The starting design is a 75-residue minibinder that lays two helices against a helix-turn-helix transcriptional regulator from Listeria.

Target sequence: MKFSERLSNLRVDADLSQEQLSEQLNIKQPSYSQYETQRSEPSLMTLSKLCEIFNVSSDYLLGHTNIKTPVNDLLKDETTPEFAIIFNQLSEDDIQKAIDYMQLLIRDKENK

Starting design: PSPLEMRRRRVKILRMLAYFLHLRARGKRAEAEAAGDKEAAEKFAEDAEVLEKFVLLAEEAIKELEKEIKEEENN

In silico complex, binder last:
């Protein structure tokens, strides 16, 4: 999915008009409209503001992943200290076994 | 903490594990591509895709658990 399509979906899901989002970005609505129609690319500053407004990673907006949650939000979670202890105890073999098991579970859900 | 809250906590830990392993797989894929190791790159790409799906599944489970916890608090 392209940046322009993801941006449009995020705005619609947040129940924002293009004018409303343009105001939050401190830009004119015609300039914003060009981002959604793929006629122009946003500056790095505008991309950063979009990530903050929608609370999504830049990787998501740029199409590199389908995971919206920024890693920084994940790290703020109360479970992070417990996770860090567990993760530091995992060997490379443990990690591979975990990946293999997750692959099996996902395959089973997709086939049924 | 309630049984539902304990389950939510455990799913959050699984989500974080899958998320970090997903990032690791993406890095390993890039490293394999730079080295010209096509077979390794394909393996890590498959790993990254499965881990991404697991993260998304865990996020849905967390949303459902949060709904159930809220319903218990209202009853």
């Amino acid at each position: 999915m392209k940046f322009s399509e993801r941006l449009s979906n995020l705005r619609v899901d947040a129940d924002l008009s293009q004018e409303q989002l343009s105001e939050q970005l401190n830009i004119k609505q015609p300039s914003y409209s060009q981002y959604e129609t793929q006629r122009s690319e946003p500056s790095l500053m505008t991309l950063s503001k979009l990530c903050e407004i929608f609370n999504v990673s830049s990787d998501y907006l740029l199409g590199h992943t389908n995971i919206k949650t920024p890693v920084n939000d994940l790290l703020k979670d109360e479970t992070t200290p417990e996770f860090a202890i567990i993760f530091n105890q995992l060997s490379e073999d443990d990690i591979q076994k975990a990946i293999d098991y997750m692959q099996l579970l996902i395959r089973d859900k997709e086939n049924k | 903490p309630s049984p539902l809250e304990m389950r939510r906590r455990r799913v959050k830990i699984l989500r974080m594990l899958a998320y970090f392993l997903h990032l690791r797989a993406r890095g390993k894929r890039a490293e394999a591509e730079a080295a010209g190791d096509k077979e390794a790159a394909e393996k890590f790409a498959e790993d990254a895709e499965v881990l991404e799906k697991f993260v998304l599944l865990a996020e849905e489970a967390i949303k459902e658990l949060e709904k159930e916890i809220k319903e218990e608090e209202n009853n």

On the binder's first helix, Met16, Leu17, Tyr19 and Phe20 cover a hydrophobic patch that includes the target's Val71, Leu74, Leu75, Phe83 and Phe87, with basic side chains meeting target acids on either side. The second helix runs past the target's Ile99, Met102 and Ile106 and also reaches its loop from Thr65 to Thr69. All contacts and effects described here are computed from predicted structures of the interface, and none is measured.

Trial 1 gives the binder proline in place of Arg9, isoleucine in place of Val55 and phenylalanine in place of Leu56, and it ranks far lower than the start. Arg9 normally rests on the target's Thr79 and pairs with its Glu82, while the other two positions touch the target loop. The variant cannot be placed reliably. Proline removes the charge and tends to break helices, which makes it a suspect, though the other substitutions may contribute.

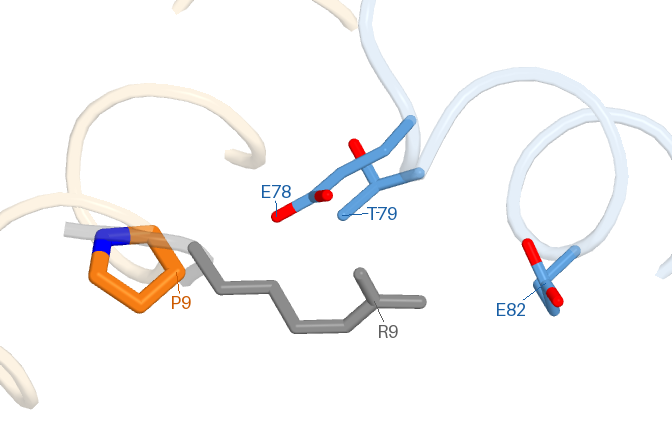
Proline in place of Arg9 near target Glu78, Thr79 and Glu82, with the old side chain gray, the new one orange and target residues blue. Only one of the repeated predictions is pictured each time, with dashes for its possible hydrogen bonds; the discussion ignores those that don't recur across predictions.

Trial 2, with serine in place of Glu52 and glutamine in place of Glu59, ranks about level with the start. Serine stays against the target's Ile67 but gives up hydrogen bonds to its Thr65 and Asn66 backbone. Glutamine keeps the hydrogen bond to target Thr69, so that bond seems not to need a charge. Gains elsewhere, including a bond from binder His22 to target Thr65, may offset the losses. Neither substitution is kept.

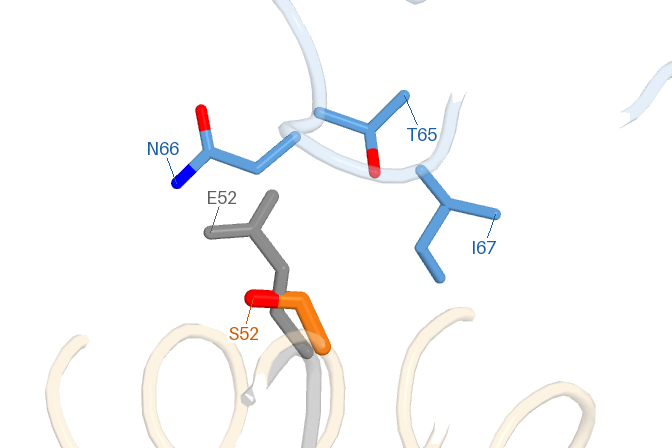
Serine in place of Glu52, beside target Thr65, Asn66 and Ile67.

Trial 3 combines glutamate in place of Arg9, serine in place of Ala18 and proline in place of Leu21. The predicted effect is strongly negative, and no dependable binding mode emerges. The original residues meet the target's Glu82, Met102 and Ile95, respectively. An acid facing an acid, a hydroxyl against a nonpolar side chain and a proline in mid-helix could each do harm.

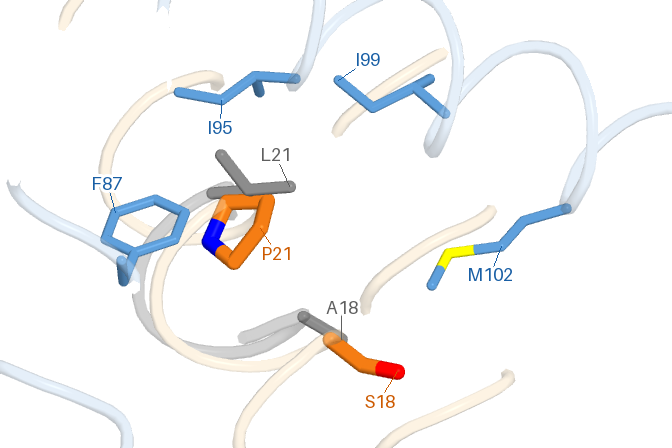
Proline in place of Leu21 and serine in place of Ala18, with target Phe87, Ile95, Ile99 and Met102.

In trial 4, aspartate in place of Glu52, lysine in place of Phe54 and phenylalanine in place of Leu56 together rank far lower. In the start, binder Phe54 lies on the target's Met102 and Ile106, a greasy surface where burying a charge would probably be costly. The shorter aspartate might also struggle to reach the target loop, but the modelled complex is too uncertain to tell.

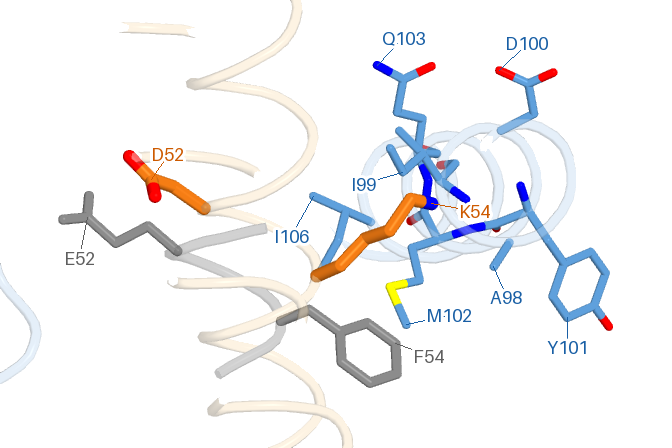
Lysine in place of Phe54 and aspartate in place of Glu52, overlaid on the earlier design's pose, with target residues including Ile99, Met102 and Ile106.

Trial 5 uses glycine in place of Asp47 and arginine in place of Glu59, and the predicted effect is negative. Position 47 loses its contact with target Ile99, and position 59 its hydrogen bond to target Thr69. Neither new residue finds a lasting partner, and glycine may also loosen the helix.

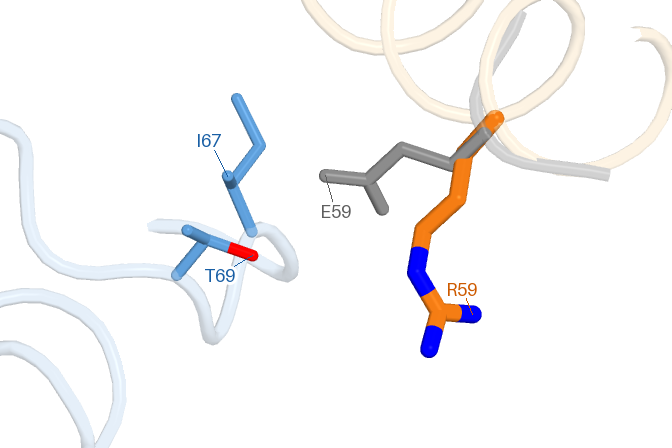
Arginine in place of Glu59, near target Ile67 and Thr69.

With aspartate in place of Glu49 and glutamate in place of Lys53, trial 6 ranks lower. Position 49 has no consistent contact with the target in either form. Position 53 still leans on target Ile106 but loses its salt bridge to target Glu110, so the charge reversal is the likelier cause.

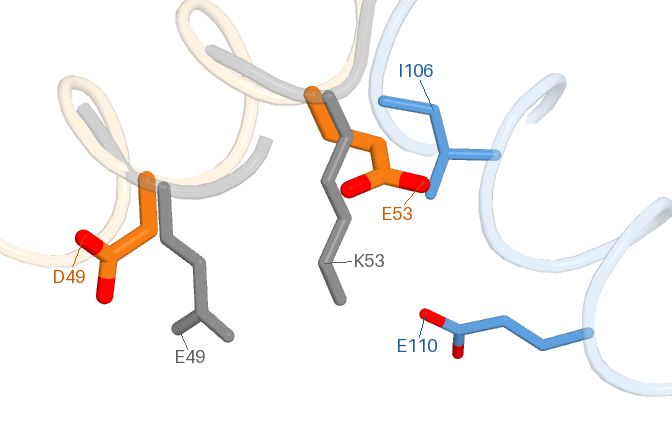
Glutamate in place of Lys53 and aspartate in place of Glu49, with target Ile106 and Glu110.

Trial 7 brings tyrosine in place of Arg15, methionine in place of Leu21 and phenylalanine in place of Val55. It ranks far lower, with no trustworthy placement on the target. The original side chains sit against the target's Leu74, Ile95 and Ile67, respectively. All the replacements could suit nonpolar partners, so shape may be the trouble, but the contacts do not settle it.

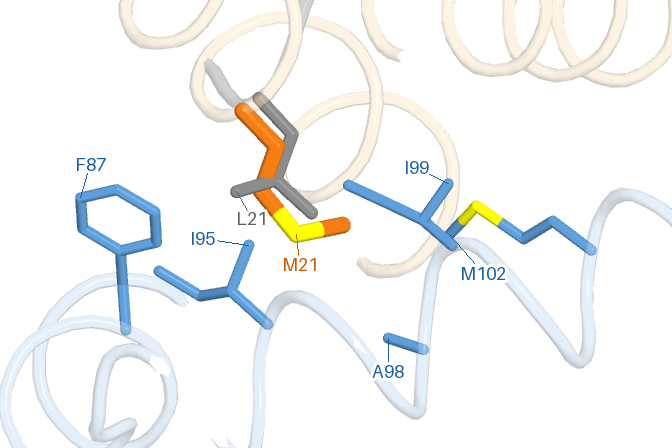
Methionine in place of Leu21, among target Phe87, Ile95, Ala98, Ile99 and Met102.

For trial 8, glutamate in place of Met16 and threonine in place of Lys43, the predicted effect is large and negative. Binder Lys43 only grazes target Gln96, whereas Met16 nestles among the target's Leu74, Thr80 and Phe83. The variant's position is unresolved, but a partly buried carboxylate close to target Asp77 would plausibly be unfavorable.

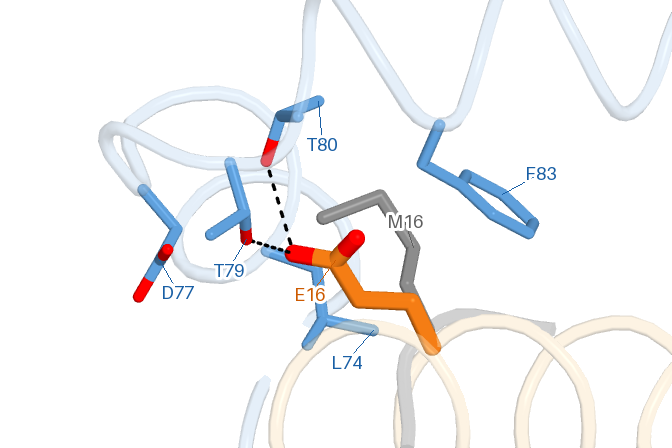
Glutamate in place of Met16, with target Leu74, Asp77, Thr79, Thr80 and Phe83.

Trial 9 combines lysine in place of Met16, isoleucine in place of Leu21 and glutamine in place of Ala25, and it ranks higher. Lysine's long hydrocarbon stem preserves methionine's packing, while its amine forms a salt bridge with target Asp77 and hydrogen bonds to the target's Thr79 and Leu74 backbone. Together with trial 8, this suggests a site that welcomes a positive tip on a nonpolar stalk.

Binder Ile21 keeps the contact with target Ile95, and both it and Gln25 now reach target Ile99, so the gain cannot be assigned to lysine alone. All three substitutions carry forward into the best design so far.

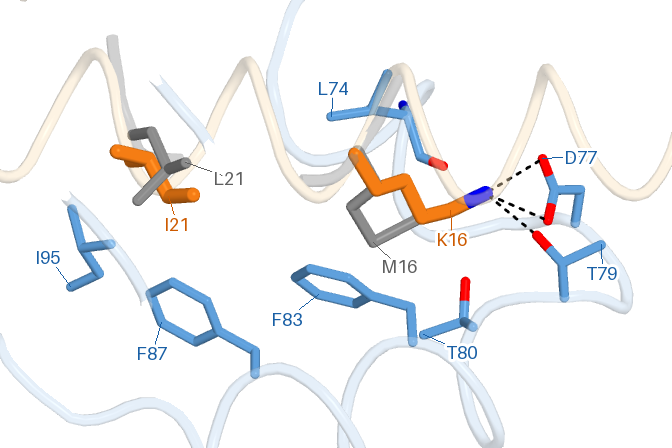
Lysine in place of Met16 and isoleucine in place of Leu21, with target residues including Leu74, Asp77, Thr79, Phe83 and Ile95.

Trial 10 adds tyrosine in place of Leu17 and serine in place of Glu59, and ranks far lower than the best design so far. Leu17 fits against the target's Phe83, Ile86 and Phe87, where a larger ring with a polar hydroxyl may not be accommodated. Serine may also be too short to bond with target Thr69. Both ideas are inferences, since the variant yields no convincing complex.

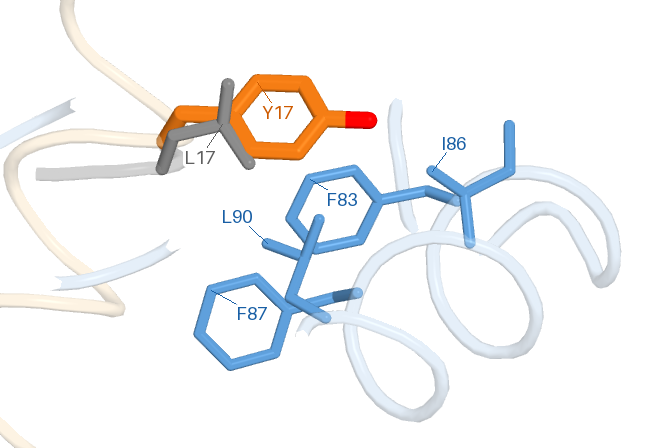
Tyrosine in place of Leu17, beside target Phe83, Ile86, Phe87 and Leu90.

Phenylalanine in place of Tyr19 and tyrosine in place of Glu52 give trial 11 a negative predicted effect. The ring at position 19 still covers the target's Ile67, Val71 and Leu74. Tyrosine at position 52 keeps the bond to the backbone of target Asn66 but drops the one to Thr65, and binder Arg15 loses its salt bridge to target Asp77. Serine at position 52 was tolerated in trial 2, so the missing bond to Thr65 is unlikely to be the whole explanation.

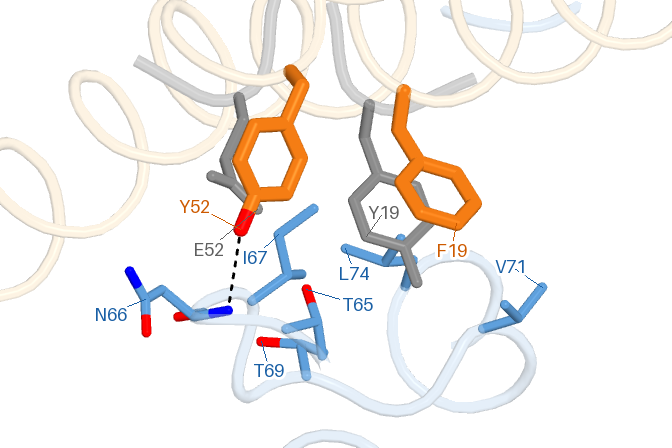
Tyrosine in place of Glu52 and phenylalanine in place of Tyr19, with target Thr65, Asn66, Ile67, Thr69, Val71 and Leu74.

Trial 12 has methionine in place of Tyr19, arginine in place of Phe20 and methionine in place of Val55. It ranks far lower, and its docking is uncertain. Binder Phe20 ordinarily sits among the target's Val71, Leu75, Phe83 and Phe87, with Tyr19 covering the adjoining surface. Removing both rings and pushing a charge into that patch probably undermines the center of the interface.

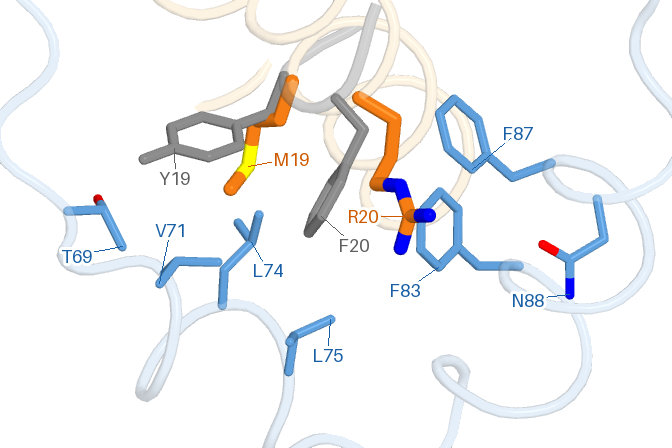
Arginine in place of Phe20 and methionine in place of Tyr19, overlaid on the earlier design's pose, with target residues including Val71, Leu74, Leu75, Phe83 and Phe87.

In trial 13, leucine in place of Lys12 and threonine in place of Leu17 leave the ranking essentially unchanged. Leucine forfeits a salt bridge to target Glu78 but lies against the target's Asp77 and Thr79, while threonine only brushes its Phe83 and Phe87. Neighbors may compensate, as binder Arg8 picks up target Glu78 and binder Ile21 reaches target Phe87. The pair is not carried forward.

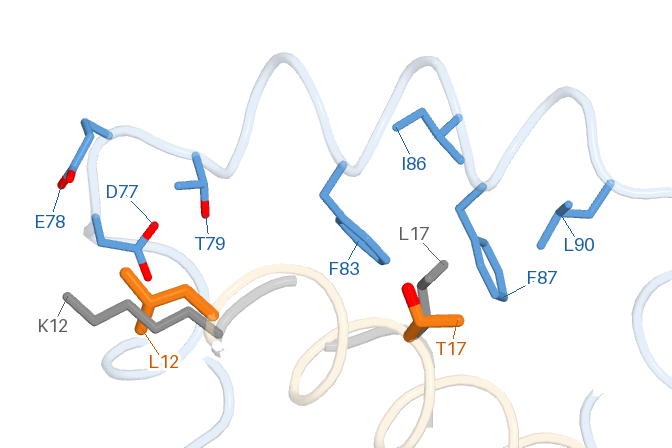
Leucine in place of Lys12 and threonine in place of Leu17, with target residues including Asp77, Glu78, Thr79, Phe83 and Phe87.

Trial 14 uses histidine in place of Arg15 and asparagine in place of Asp47, and the predicted effect is positive. Histidine stays on target Leu74 without arginine's salt bridge to Asp77. Asparagine stays on target Ile99 and adds a hydrogen bond to target Gln96, a natural partner for another amide. Binder Tyr19 also gains bonds to the backbone of the target's Thr69 and Val71. These gains may outweigh the lost salt bridge, and both substitutions join the best design so far.

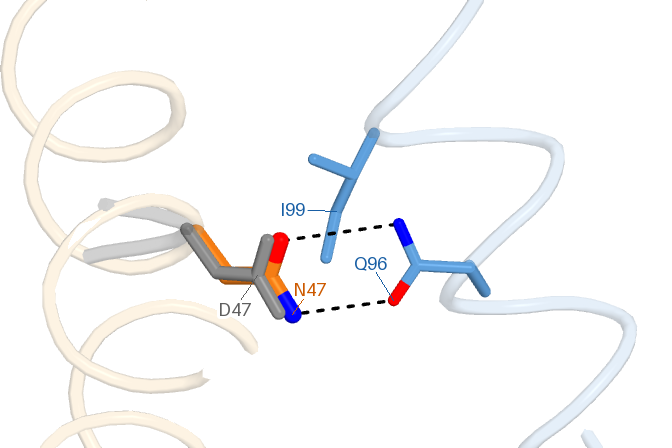
Asparagine in place of Asp47, beside target Gln96 and Ile99.

Trial 15, with tryptophan in place of both Arg26 and Lys28, ranks lower. The original residues form salt bridges with the target's Asp59 and Glu92, respectively. Binder Trp26 finds no stable contact, and Trp28 merely rests against target Glu92, which also loses its pairing with binder Arg24. This acidic edge of the target appears to favor complementary charge over aromatic bulk.

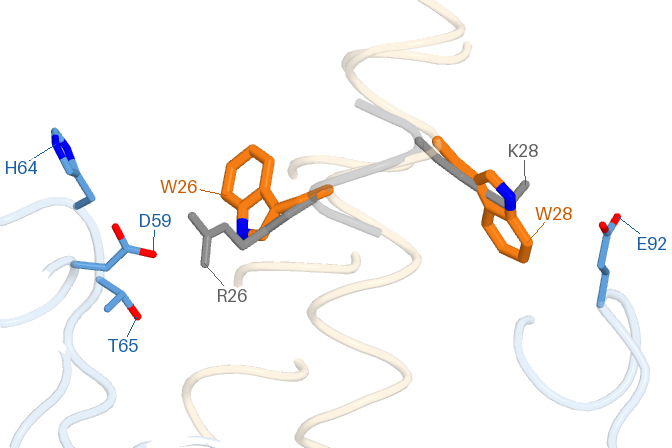
Tryptophan in place of Arg26 and Lys28, with target Asp59, His64, Thr65 and Glu92.

Trial 16 puts threonine in place of Ser2 and alanine in place of Leu51, and it ranks higher, so both are kept. Position 2 lies in a binder loop and makes no persistent target contact either way. Leu51 presses on the target's Ile99 and Met102, whereas alanine only skims Met102. A smaller side chain might let the helices settle more comfortably, but the contacts do not explain the gain.

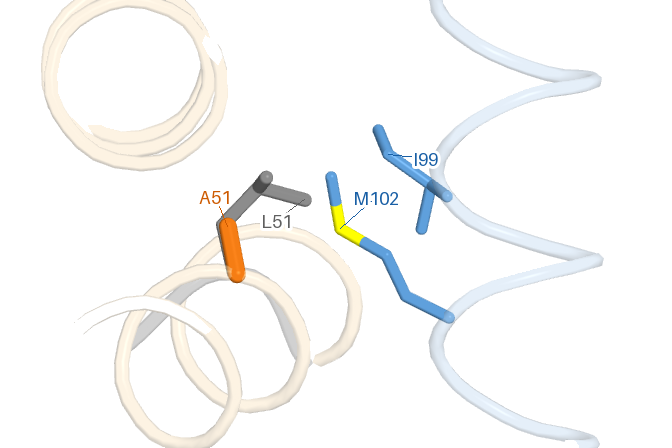
Alanine in place of Leu51, near target Ile99 and Met102.

The best design overall carries Thr2, His15, Lys16, Ile21, Gln25, Asn47 and Ala51, from trials 9, 14 and 16. It ranks far higher than the start, and its interface is predicted with confidence.

Final design: PTPLEMRRRRVKILHKLAYFIHLRQRGKRAEAEAAGDKEAAEKFAENAEVAEKFVLLAEEAIKELEKEIKEEENN

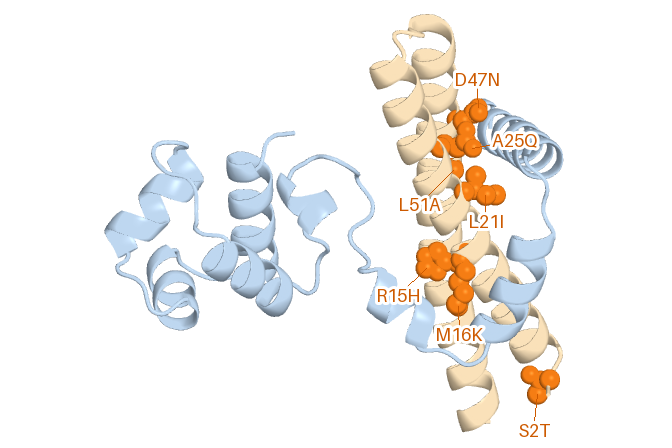
The whole final complex, with the target pale blue, the binder pale orange and side chains that differ from the start as orange spheres.

Against this target, the predictions favor a hydrophobic center on the binder's first helix: aromatic Tyr19 and Phe20 and aliphatic Leu17 and Ile21, covering the target's Val71, Leu74, Phe83, Phe87 and Ile95. Beside them, binder position 16 suits lysine, which can both pack and reach target Asp77. At the edges, they favor basic residues at binder positions 24, 26, 28 and 53, facing the target's Glu92, Asp59 and Glu110. On the second helix, the preferred pattern is a nonpolar Phe54 against target Met102, a residue that can be as small as alanine at 51, and hydrogen-bonding side chains at 47, 52 and 59 for the target's Gln96, Thr65 and Thr69.

The features to avoid are inferred from substitutions made in groups. They are proline or glycine within the contact helices, acids at binder positions 16 and 53, charges at 20 and 54, and bulky rings at 17 or in place of the basic edge residues.